Designing a minibinder against a Pseudonocardia dehydratase

The target is a dehydratase from Pseudonocardia, or possibly one domain of it. Its site combines a largely hydrophobic helical surface with the exposed edge of a β-strand.

Target sequence: MSGPLRVSGAADLEAAAGKTLGPSPWQTVGPARAEAFAAATGGRTSTGEVAQFLTLSLVPRLLNRVRTVENVRMGVNYGVDGVRFPAAVRVGARVRGRARIVEVKRLPGDAVQVVTRVTVDFEHSAEPACVADLVVRYYFDVEAPSSHAPS

Starting binder, 90 residues: MSKERKLLLLQLAIALILLMNDDDDIEVIKKLHKKYEKGEIEITEEDEEDGGTVIKVVLKTSNGIIKMRAKFKKDELTEVISKIDDIIKS

Predicted structure:
Amino acid sequence: MSGPLRVSGAADLEAAAGKTLGPSPWQTVGPARAEAFAAATGGRTSTGEVAQFLTLSLVPRLLNRVRTVENVRMGVNYGVDGVRFPAAVRVGARVRGRARIVEVKRLPGDAVQVVTRVTVDFEHSAEPACVADLVVRYYFDVEAPSSHAPS
Amino acid sequence: MSKERKLLLLQLAIALILLMNDDDDIEVIKKLHKKYEKGEIEITEEDEEDGGTVIKVVLKTSNGIIKMRAKFKKDELTEVISKIDDIIKS
């Protein structure tokens, strides 16, 4: 399935763990966003390169194009367990995301903590722009059966 | 902490806060800068017993507070900082 993977509840997330999701469609990193980030953070754009932490900020848009988490009462983004920037991206380049769920942990209070390794690739490079382990806790409305069971 | 490190941690904090949104909204970035100037974004660095580092970010909103963090293993934050030449050279 080339579109977003739909998952609902802890069992779906556990079944999806280890699978490579994506890649997303390409997106361009435009100069206006790069300039706004630099201005807001005291950074520089004089090299024509995208600020490395800006590439991290693209993760939600890229990830949401490769999977959708359904039946969520509340999702809490806790941040990241590490981040790396193997290669620099120039302003105007196209980027896309791929993801791999690397940990699913059921917690007290019906919370499900998911760690997703998101890789931001860019055009014409063998190395990614950014790799980060994103940590989110989901609180689902009910313990749902698998939403993808065949009829 | 050094001026260079403070600037890098601000970039990290803004990036972490943007992880909560899937919109590409330049105006959100500008608003976050204003919040930081008002002291509504708090950034702290804490060393862990295993040699790792946790960067904690607290965003104050009208409805309460939002907490996020970035966890780095021993020497990971230093490695990230060393690869961001524009800030380190300034």

The binder's first helix lies across target F37, T41, F53 and L56, while its third strand pairs with the target backbone from Y78 to G82. All structures here are modelled, and every effect on binding is computed from the predicted interface rather than measured. Each design is made from the parent, meaning the best sequence so far.

Design 1. Binder L8 grazes target F53, D22 hydrogen-bonds to target N64, E76 brushes target G82, and I84 rests against target Q52 and F53. What does L8E+D22T+E76Q+I84L do?

Prediction: It ranks worse. Of the new residues, only Q76 reaches the target, and only lightly. Leucine may fit the F53 surface less well than β-branched isoleucine, and a carboxylate may be unwelcome near that ring, but neither effect is isolated.

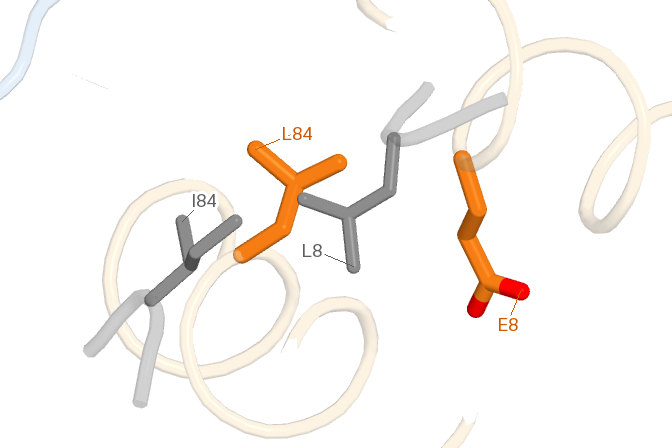
I84L and L8E with the old binder laid onto the new pose, old side chains gray and new ones orange; target residues, blue elsewhere, are too distant to draw. The close-ups each come from a single predicted structure, whose polar contacts are dashed; only those that persist from model to model count as bonds in the text.

Design 2. On the pairing strand, binder M68 lies against target N77 and Y78, while K83 in the third helix skims target Q52 and F85. How does M68L+K83N fare?

Prediction: It comes out far behind. Both positions let go of the target and the binder shifts. Flexible methionine may reach along the strand edge where leucine cannot, though K83N could contribute.

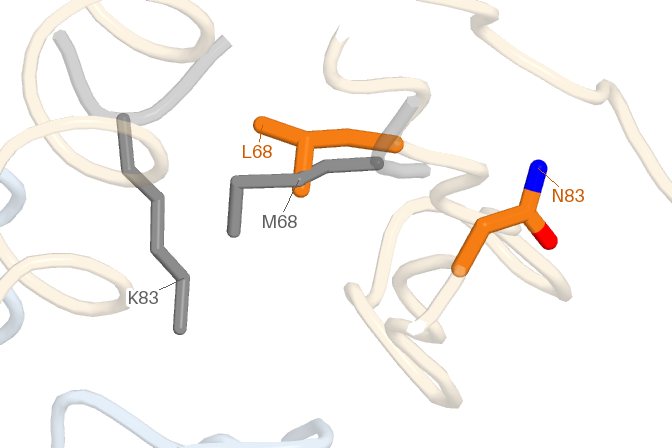
M68L and K83N, with the old binder overlaid on the new pose and no target residue near enough to draw.

Design 3. Binder A15, in the first helix, faces target F53 and L56, and F72 on the strand meets target V83. What follows from A15D+F72M?

Prediction: The design ranks far worse. D15 sits among target F37, F53, L56 and S57, and M72 touches target F53 and V83. The added contact probably cannot repay the cost of stripping water from a charge in a hydrophobic pocket.

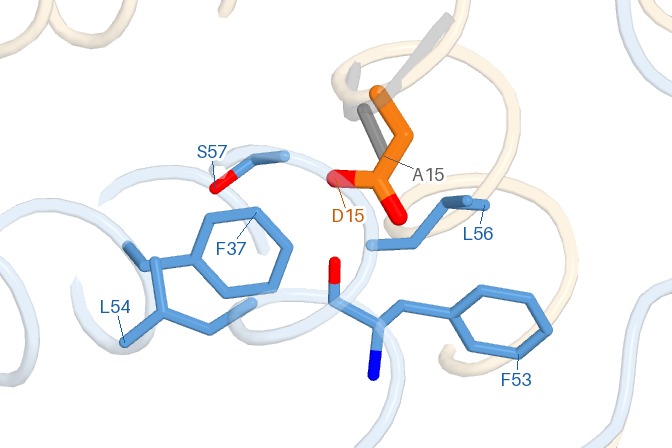
A15D among target F37, F53, L54, L56 and S57.

Design 4. A turn beyond A15, binder L19 touches target L56, V59 and P60, and its backbone hydrogen-bonds to target N77. Where does A15E+L19S land?

Prediction: Far behind the parent. E15 lodges against target F37, F53, L54 and S57, while S19 keeps only target P60. Buried charge is again a likely cause, perhaps compounded by losing leucine's nonpolar bulk.

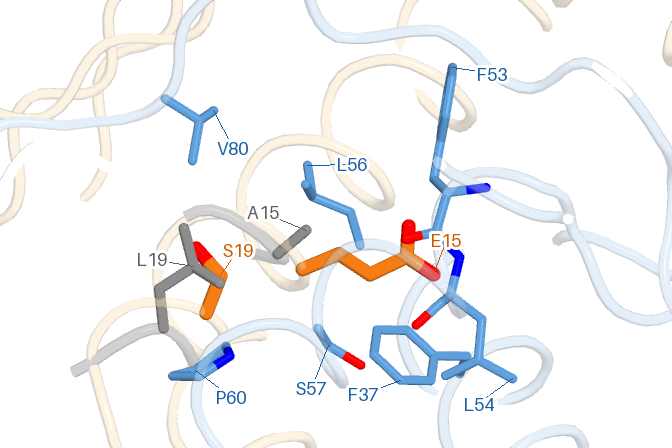
L19S and A15E with target F37, F53, L54, L56, S57, P60 and V80.

Design 5. Binder Q11 touches target F37, T41 and F53, and loop residue D24 forms salt bridges with target R33 and R61. Binder A70 grazes target V80, while D86 has no lasting contact. What about Q11K+D24P+A70G+D86K?

Prediction: It ranks about level, so the parent stays. K11 forms a salt bridge with target E49 and a hydrogen bond to the target's R44 backbone, while P24 touches target R33 without either salt bridge. Gains and losses may cancel, or each may matter little.

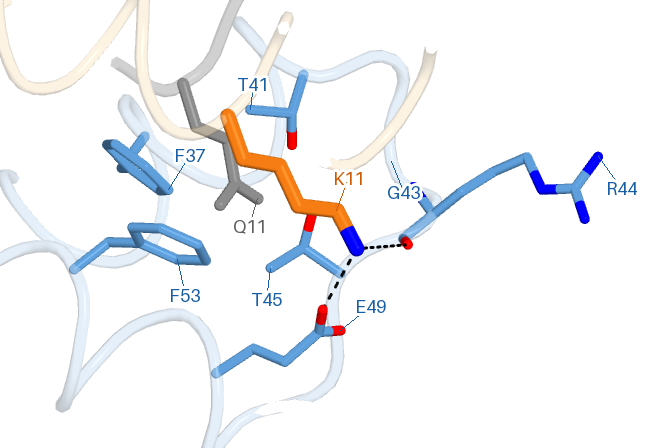
Q11K with target F37, T41, G43, R44, T45, E49 and F53.

Design 6. Near D24 and its salt bridges, binder I26 in the second helix rests on target A32, R33 and A36. How does D24F+I26L compare?

Prediction: The ranking is essentially unchanged, and the edits are not kept. L26 holds the same neighbours, while F24 leaves the interface. The salt bridges therefore seem dispensable, as solvent-exposed ones often are.

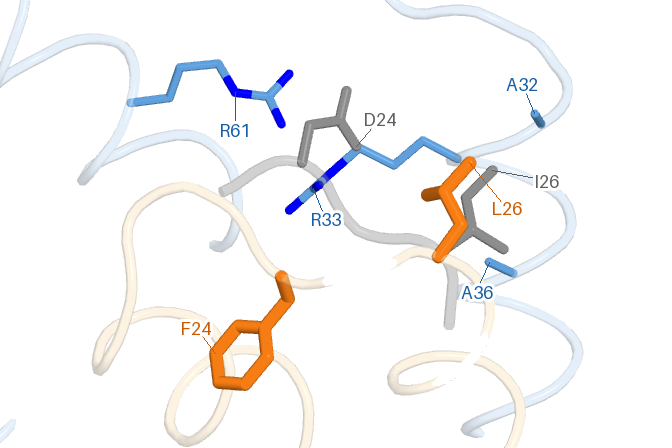
I26L and D24F with target A32, R33, A36 and R61.

Design 7. Binder L18 lies against target F37 and S57, a turn from where A15 meets target F53 and L56. What is the effect of A15F+L18N?

Prediction: This pair ranks far worse. The binder moves, F15 reaches target L56, S57, P60 and V80, and N18 loses contact. The ring may be too large for alanine's place, and polar asparagine may be a poor partner for target F37.

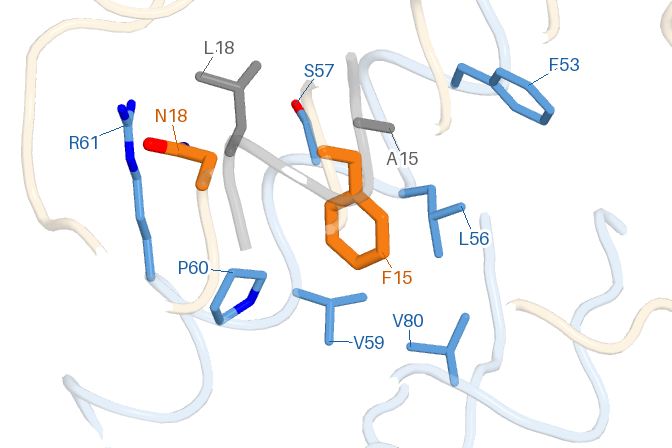
A15F and L18N with target F53, L56, S57, V59, P60, R61 and V80.

Design 8. Binder L12 leans on target F53, and A70 on the pairing strand just reaches target V80. What happens with L12I+A70E?

Prediction: It falls far behind. The binder cannot be placed reliably, so contacts offer no explanation. Glutamate beside the hydrophobic target V80 is one suspect, and β-branching within the first helix is another.

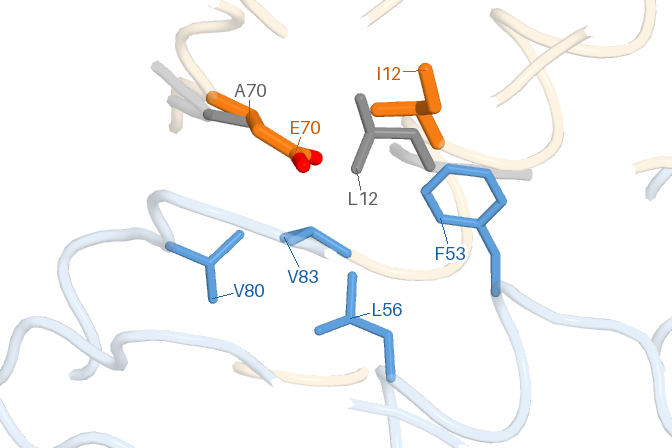
A70E and L12I with target F53, L56, V80 and V83.

Design 9. Binder L10 covers target T41, and D24 pairs with target R33 and R61. How does L10H+D24E rank?

Prediction: Worse than the parent. H10 keeps target T41 and hydrogen-bonds to the target's A40 backbone. E24 gains a hydrogen bond to target Q27 and retains only the salt bridge to target R61. These contacts do not clearly explain the drop, though position 10 may prefer a nonpolar residue.

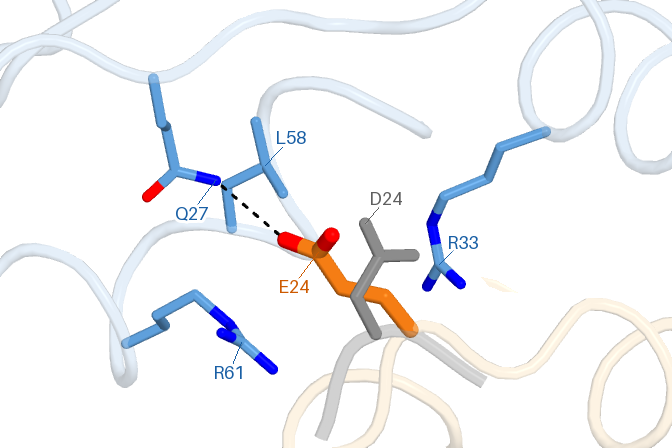
D24E with target Q27, R33, L58 and R61.

Design 10. Binder L7 skims target T41 and G42, L8 skims target F53, and F72 meets target V83. Binder K71 touches target D81 and pairs its backbone with target V80 and G82. What does L7M+L8I+K71V+F72I bring?

Prediction: The set comes out behind. M7 settles on target G42, I8 and I72 both reach target F53, and V71 preserves the pairing. Binder A15 and L16 lose contacts, hinting at a disturbed first helix, but no single cause stands out.

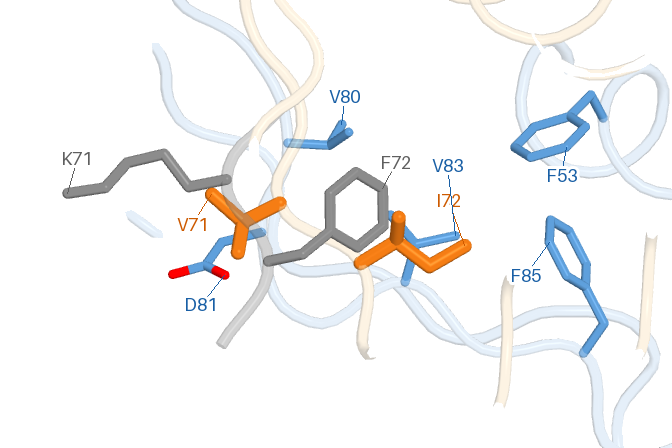
K71V and F72I with target F53, V80, D81, V83 and F85.

Design 11. Where the first helix ends, binder M20 lightly touches target N77, and N21 lightly touches target P60. What comes of M20L+N21F?

Prediction: It comes out ahead and becomes the parent. L20 sits more firmly against target N77, F21 still only grazes target P60, and binder K83 gains a hydrogen bond to the target's P86 backbone. Leucine may seat the helix end better, though either edit could be responsible.

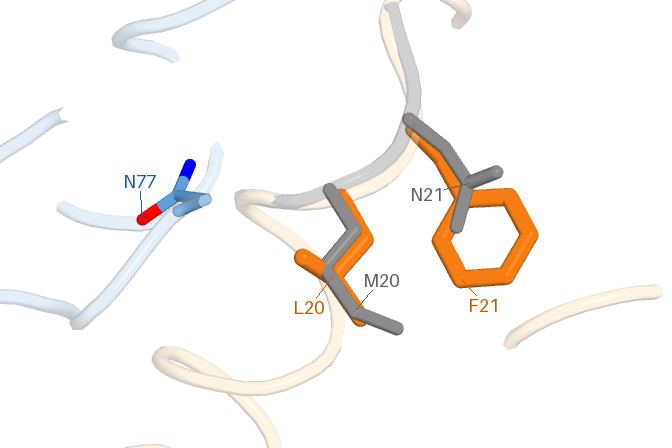
M20L and N21F with target N77.

Design 12. Binder I14 touches target F37 and T41, and L18 touches target F37 and S57. Binder D24 still pairs with the target's arginines, and A70 grazes target V80. How does I14Q+L18H+D24N+A70S do?

Prediction: It ranks far worse than the new parent. Q14 and S70 hydrogen-bond to the target backbone at A40 and V80 respectively, but Q14 leaves target F37, and H18 and N24 disengage. Since D24 was replaceable earlier, lost hydrophobic cover over target F37 is a likelier cause.

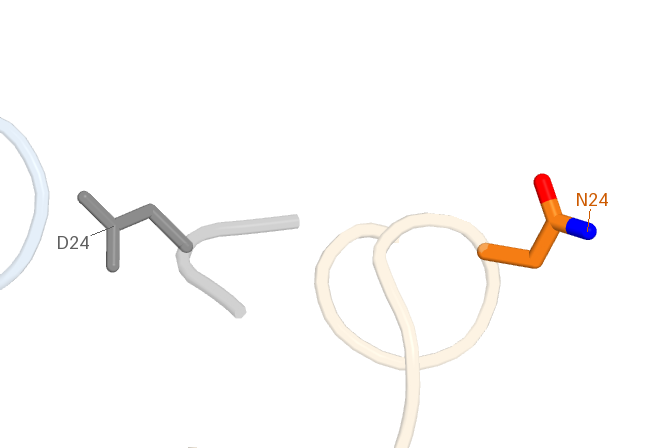
D24N, with the old binder superposed on the new pose and no target residue within drawing range.

Design 13. Binder L19 touches target L56 and P60. In the following loop, D22 bonds to target N64, D24 pairs with target R33 and R61, and D25 brushes target R33. Where does L19I+D22G+D24P+D25S stand?

Prediction: Behind the parent. I19 adds target S57 and N77, P24 meets target L58 and R61, G22 grazes target P60, and S25 is free. Binder L20 and M68 lose contacts along the target's strand. Isoleucine may unsettle the helix end, or removing three aspartates near the target's arginines may be too much.

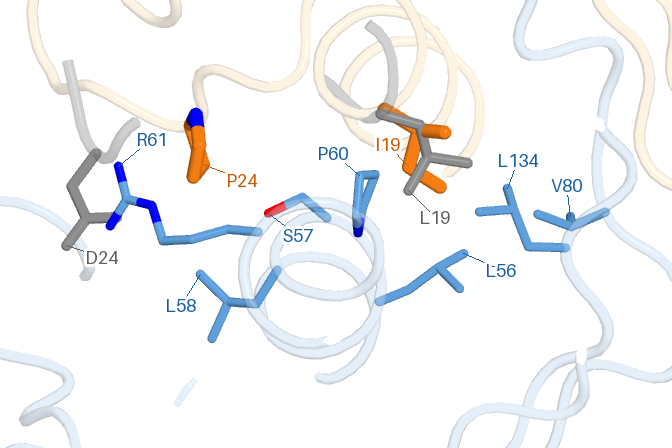
L19I and D24P with target L56, S57, L58, P60, R61, V80 and L134.

Design 14. Binder F21 only skims target P60, and K71 pairs with target V80 and G82 through its backbone. What does F21Y+K71M change?

Prediction: The two rank about equally, and the parent is retained. Y21 remains peripheral, while M71 keeps the pairing and touches target D81. Main-chain hydrogen bonds plausibly leave some freedom for this side chain.

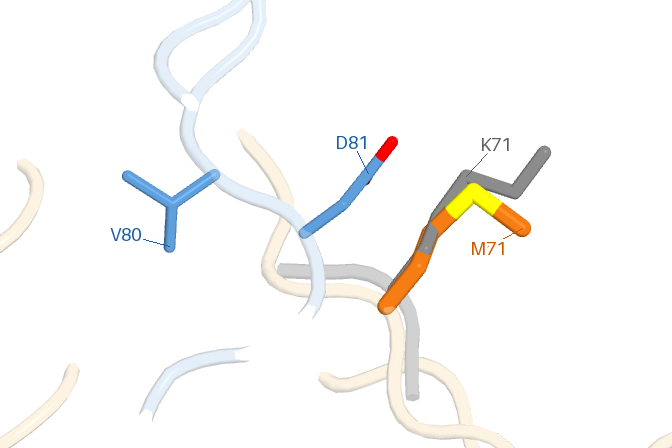
K71M with target V80 and D81.

Design 15. Binder L10 covers target T41, and the binder's own V80, in the third helix, meets target F85. With F21 and K71 placed as before, how does L10E+F21W+K71V+V80I fare?

Prediction: This combination ranks worse. The edited positions keep their partners and I80 adds target F53, but binder I14 slips off target T41. The cause is unclear, although both a polar residue at 10 and K71V also appear in earlier designs that fall behind.

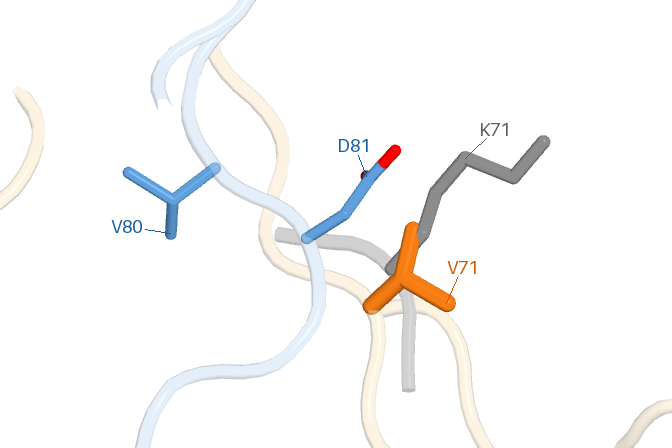
K71V with target V80 and D81.

Design 16. Binder L20 rests on target N77, which K67 on the pairing strand just reaches. What results from L20Y+K67S?

Prediction: The parent stays ahead of it. Y20 moves to target V76, S67 has no stable partner, and binder M68 loses target Y78. Tyrosine may be too bulky for leucine's place, though K67S is not tested separately.

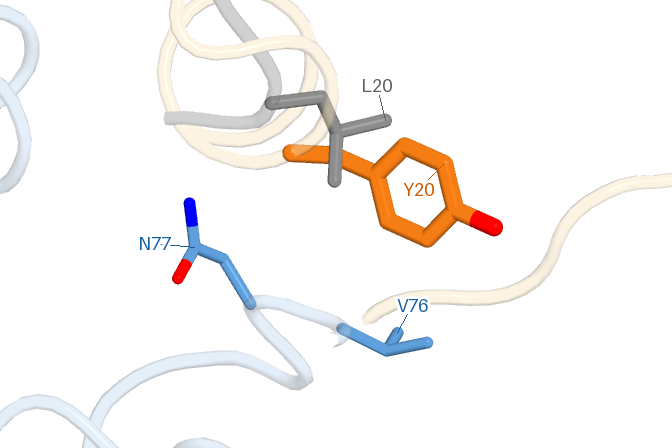
L20Y with target V76 and N77.

Design 17. Binder L12 touches target F53, D22 bonds to target N64, H33 lies on target A40 and bonds to its backbone, and I87 meets target A88. How does L12F+D22S+H33R+I87V compare?

Prediction: It ranks better and becomes the parent. F12 spans target F53 and L56, V87 adds target G48, binder R33 keeps histidine's contacts, and S22 merely grazes target R61. An aromatic ring may fill the hydrophobic surface more fully, but the four edits cannot be separated.

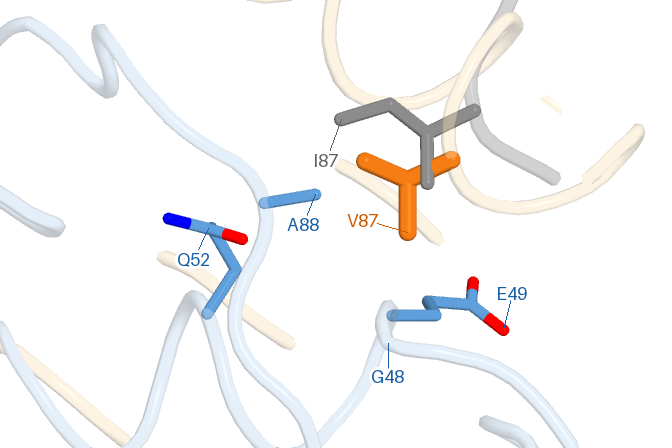
I87V with target G48, E49, Q52 and A88.

The best design overall carries L12F+M20L+N21F+D22S+H33R+I87V. It ranks better than the start, and its interface is predicted with confidence.

Its sequence: MSKERKLLLLQFAIALILLLFSDDDIEVIKKLRKKYEKGEIEITEEDEEDGGTVIKVVLKTSNGIIKMRAKFKKDELTEVISKIDDVIKS

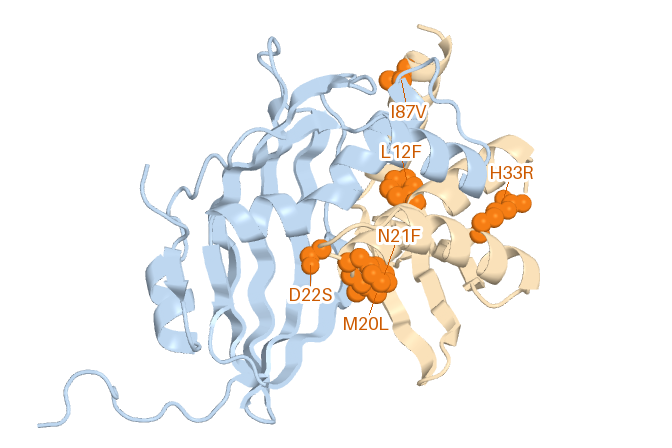
The whole final complex, target pale blue and binder pale orange, with side chains that differ from the start as orange spheres.

The predictions favor a hydrophobic first helix over target F37, F53, L56 and P60. On the binder, that means a small alanine at 15, nonpolar side chains at 10, 14, 18 and 19, and leucine at 20, with room for phenylalanine at 12. They also favor keeping binder R69 and K71 paired with the target's strand edge, with methionine at 68, alanine or glycine at 70, and phenylalanine at 72. In the third helix, binder I84 covers target Q52 and F53.

Binder positions 21 and 24 appear more permissive. The changes to avoid, all inferred from combined edits, are charge or bulk at 15, polar residues at 14, 18 or 19, and glutamate at 70. In these models, extra contacts and hydrogen bonds do not seem to make up for a disturbed hydrophobic centre.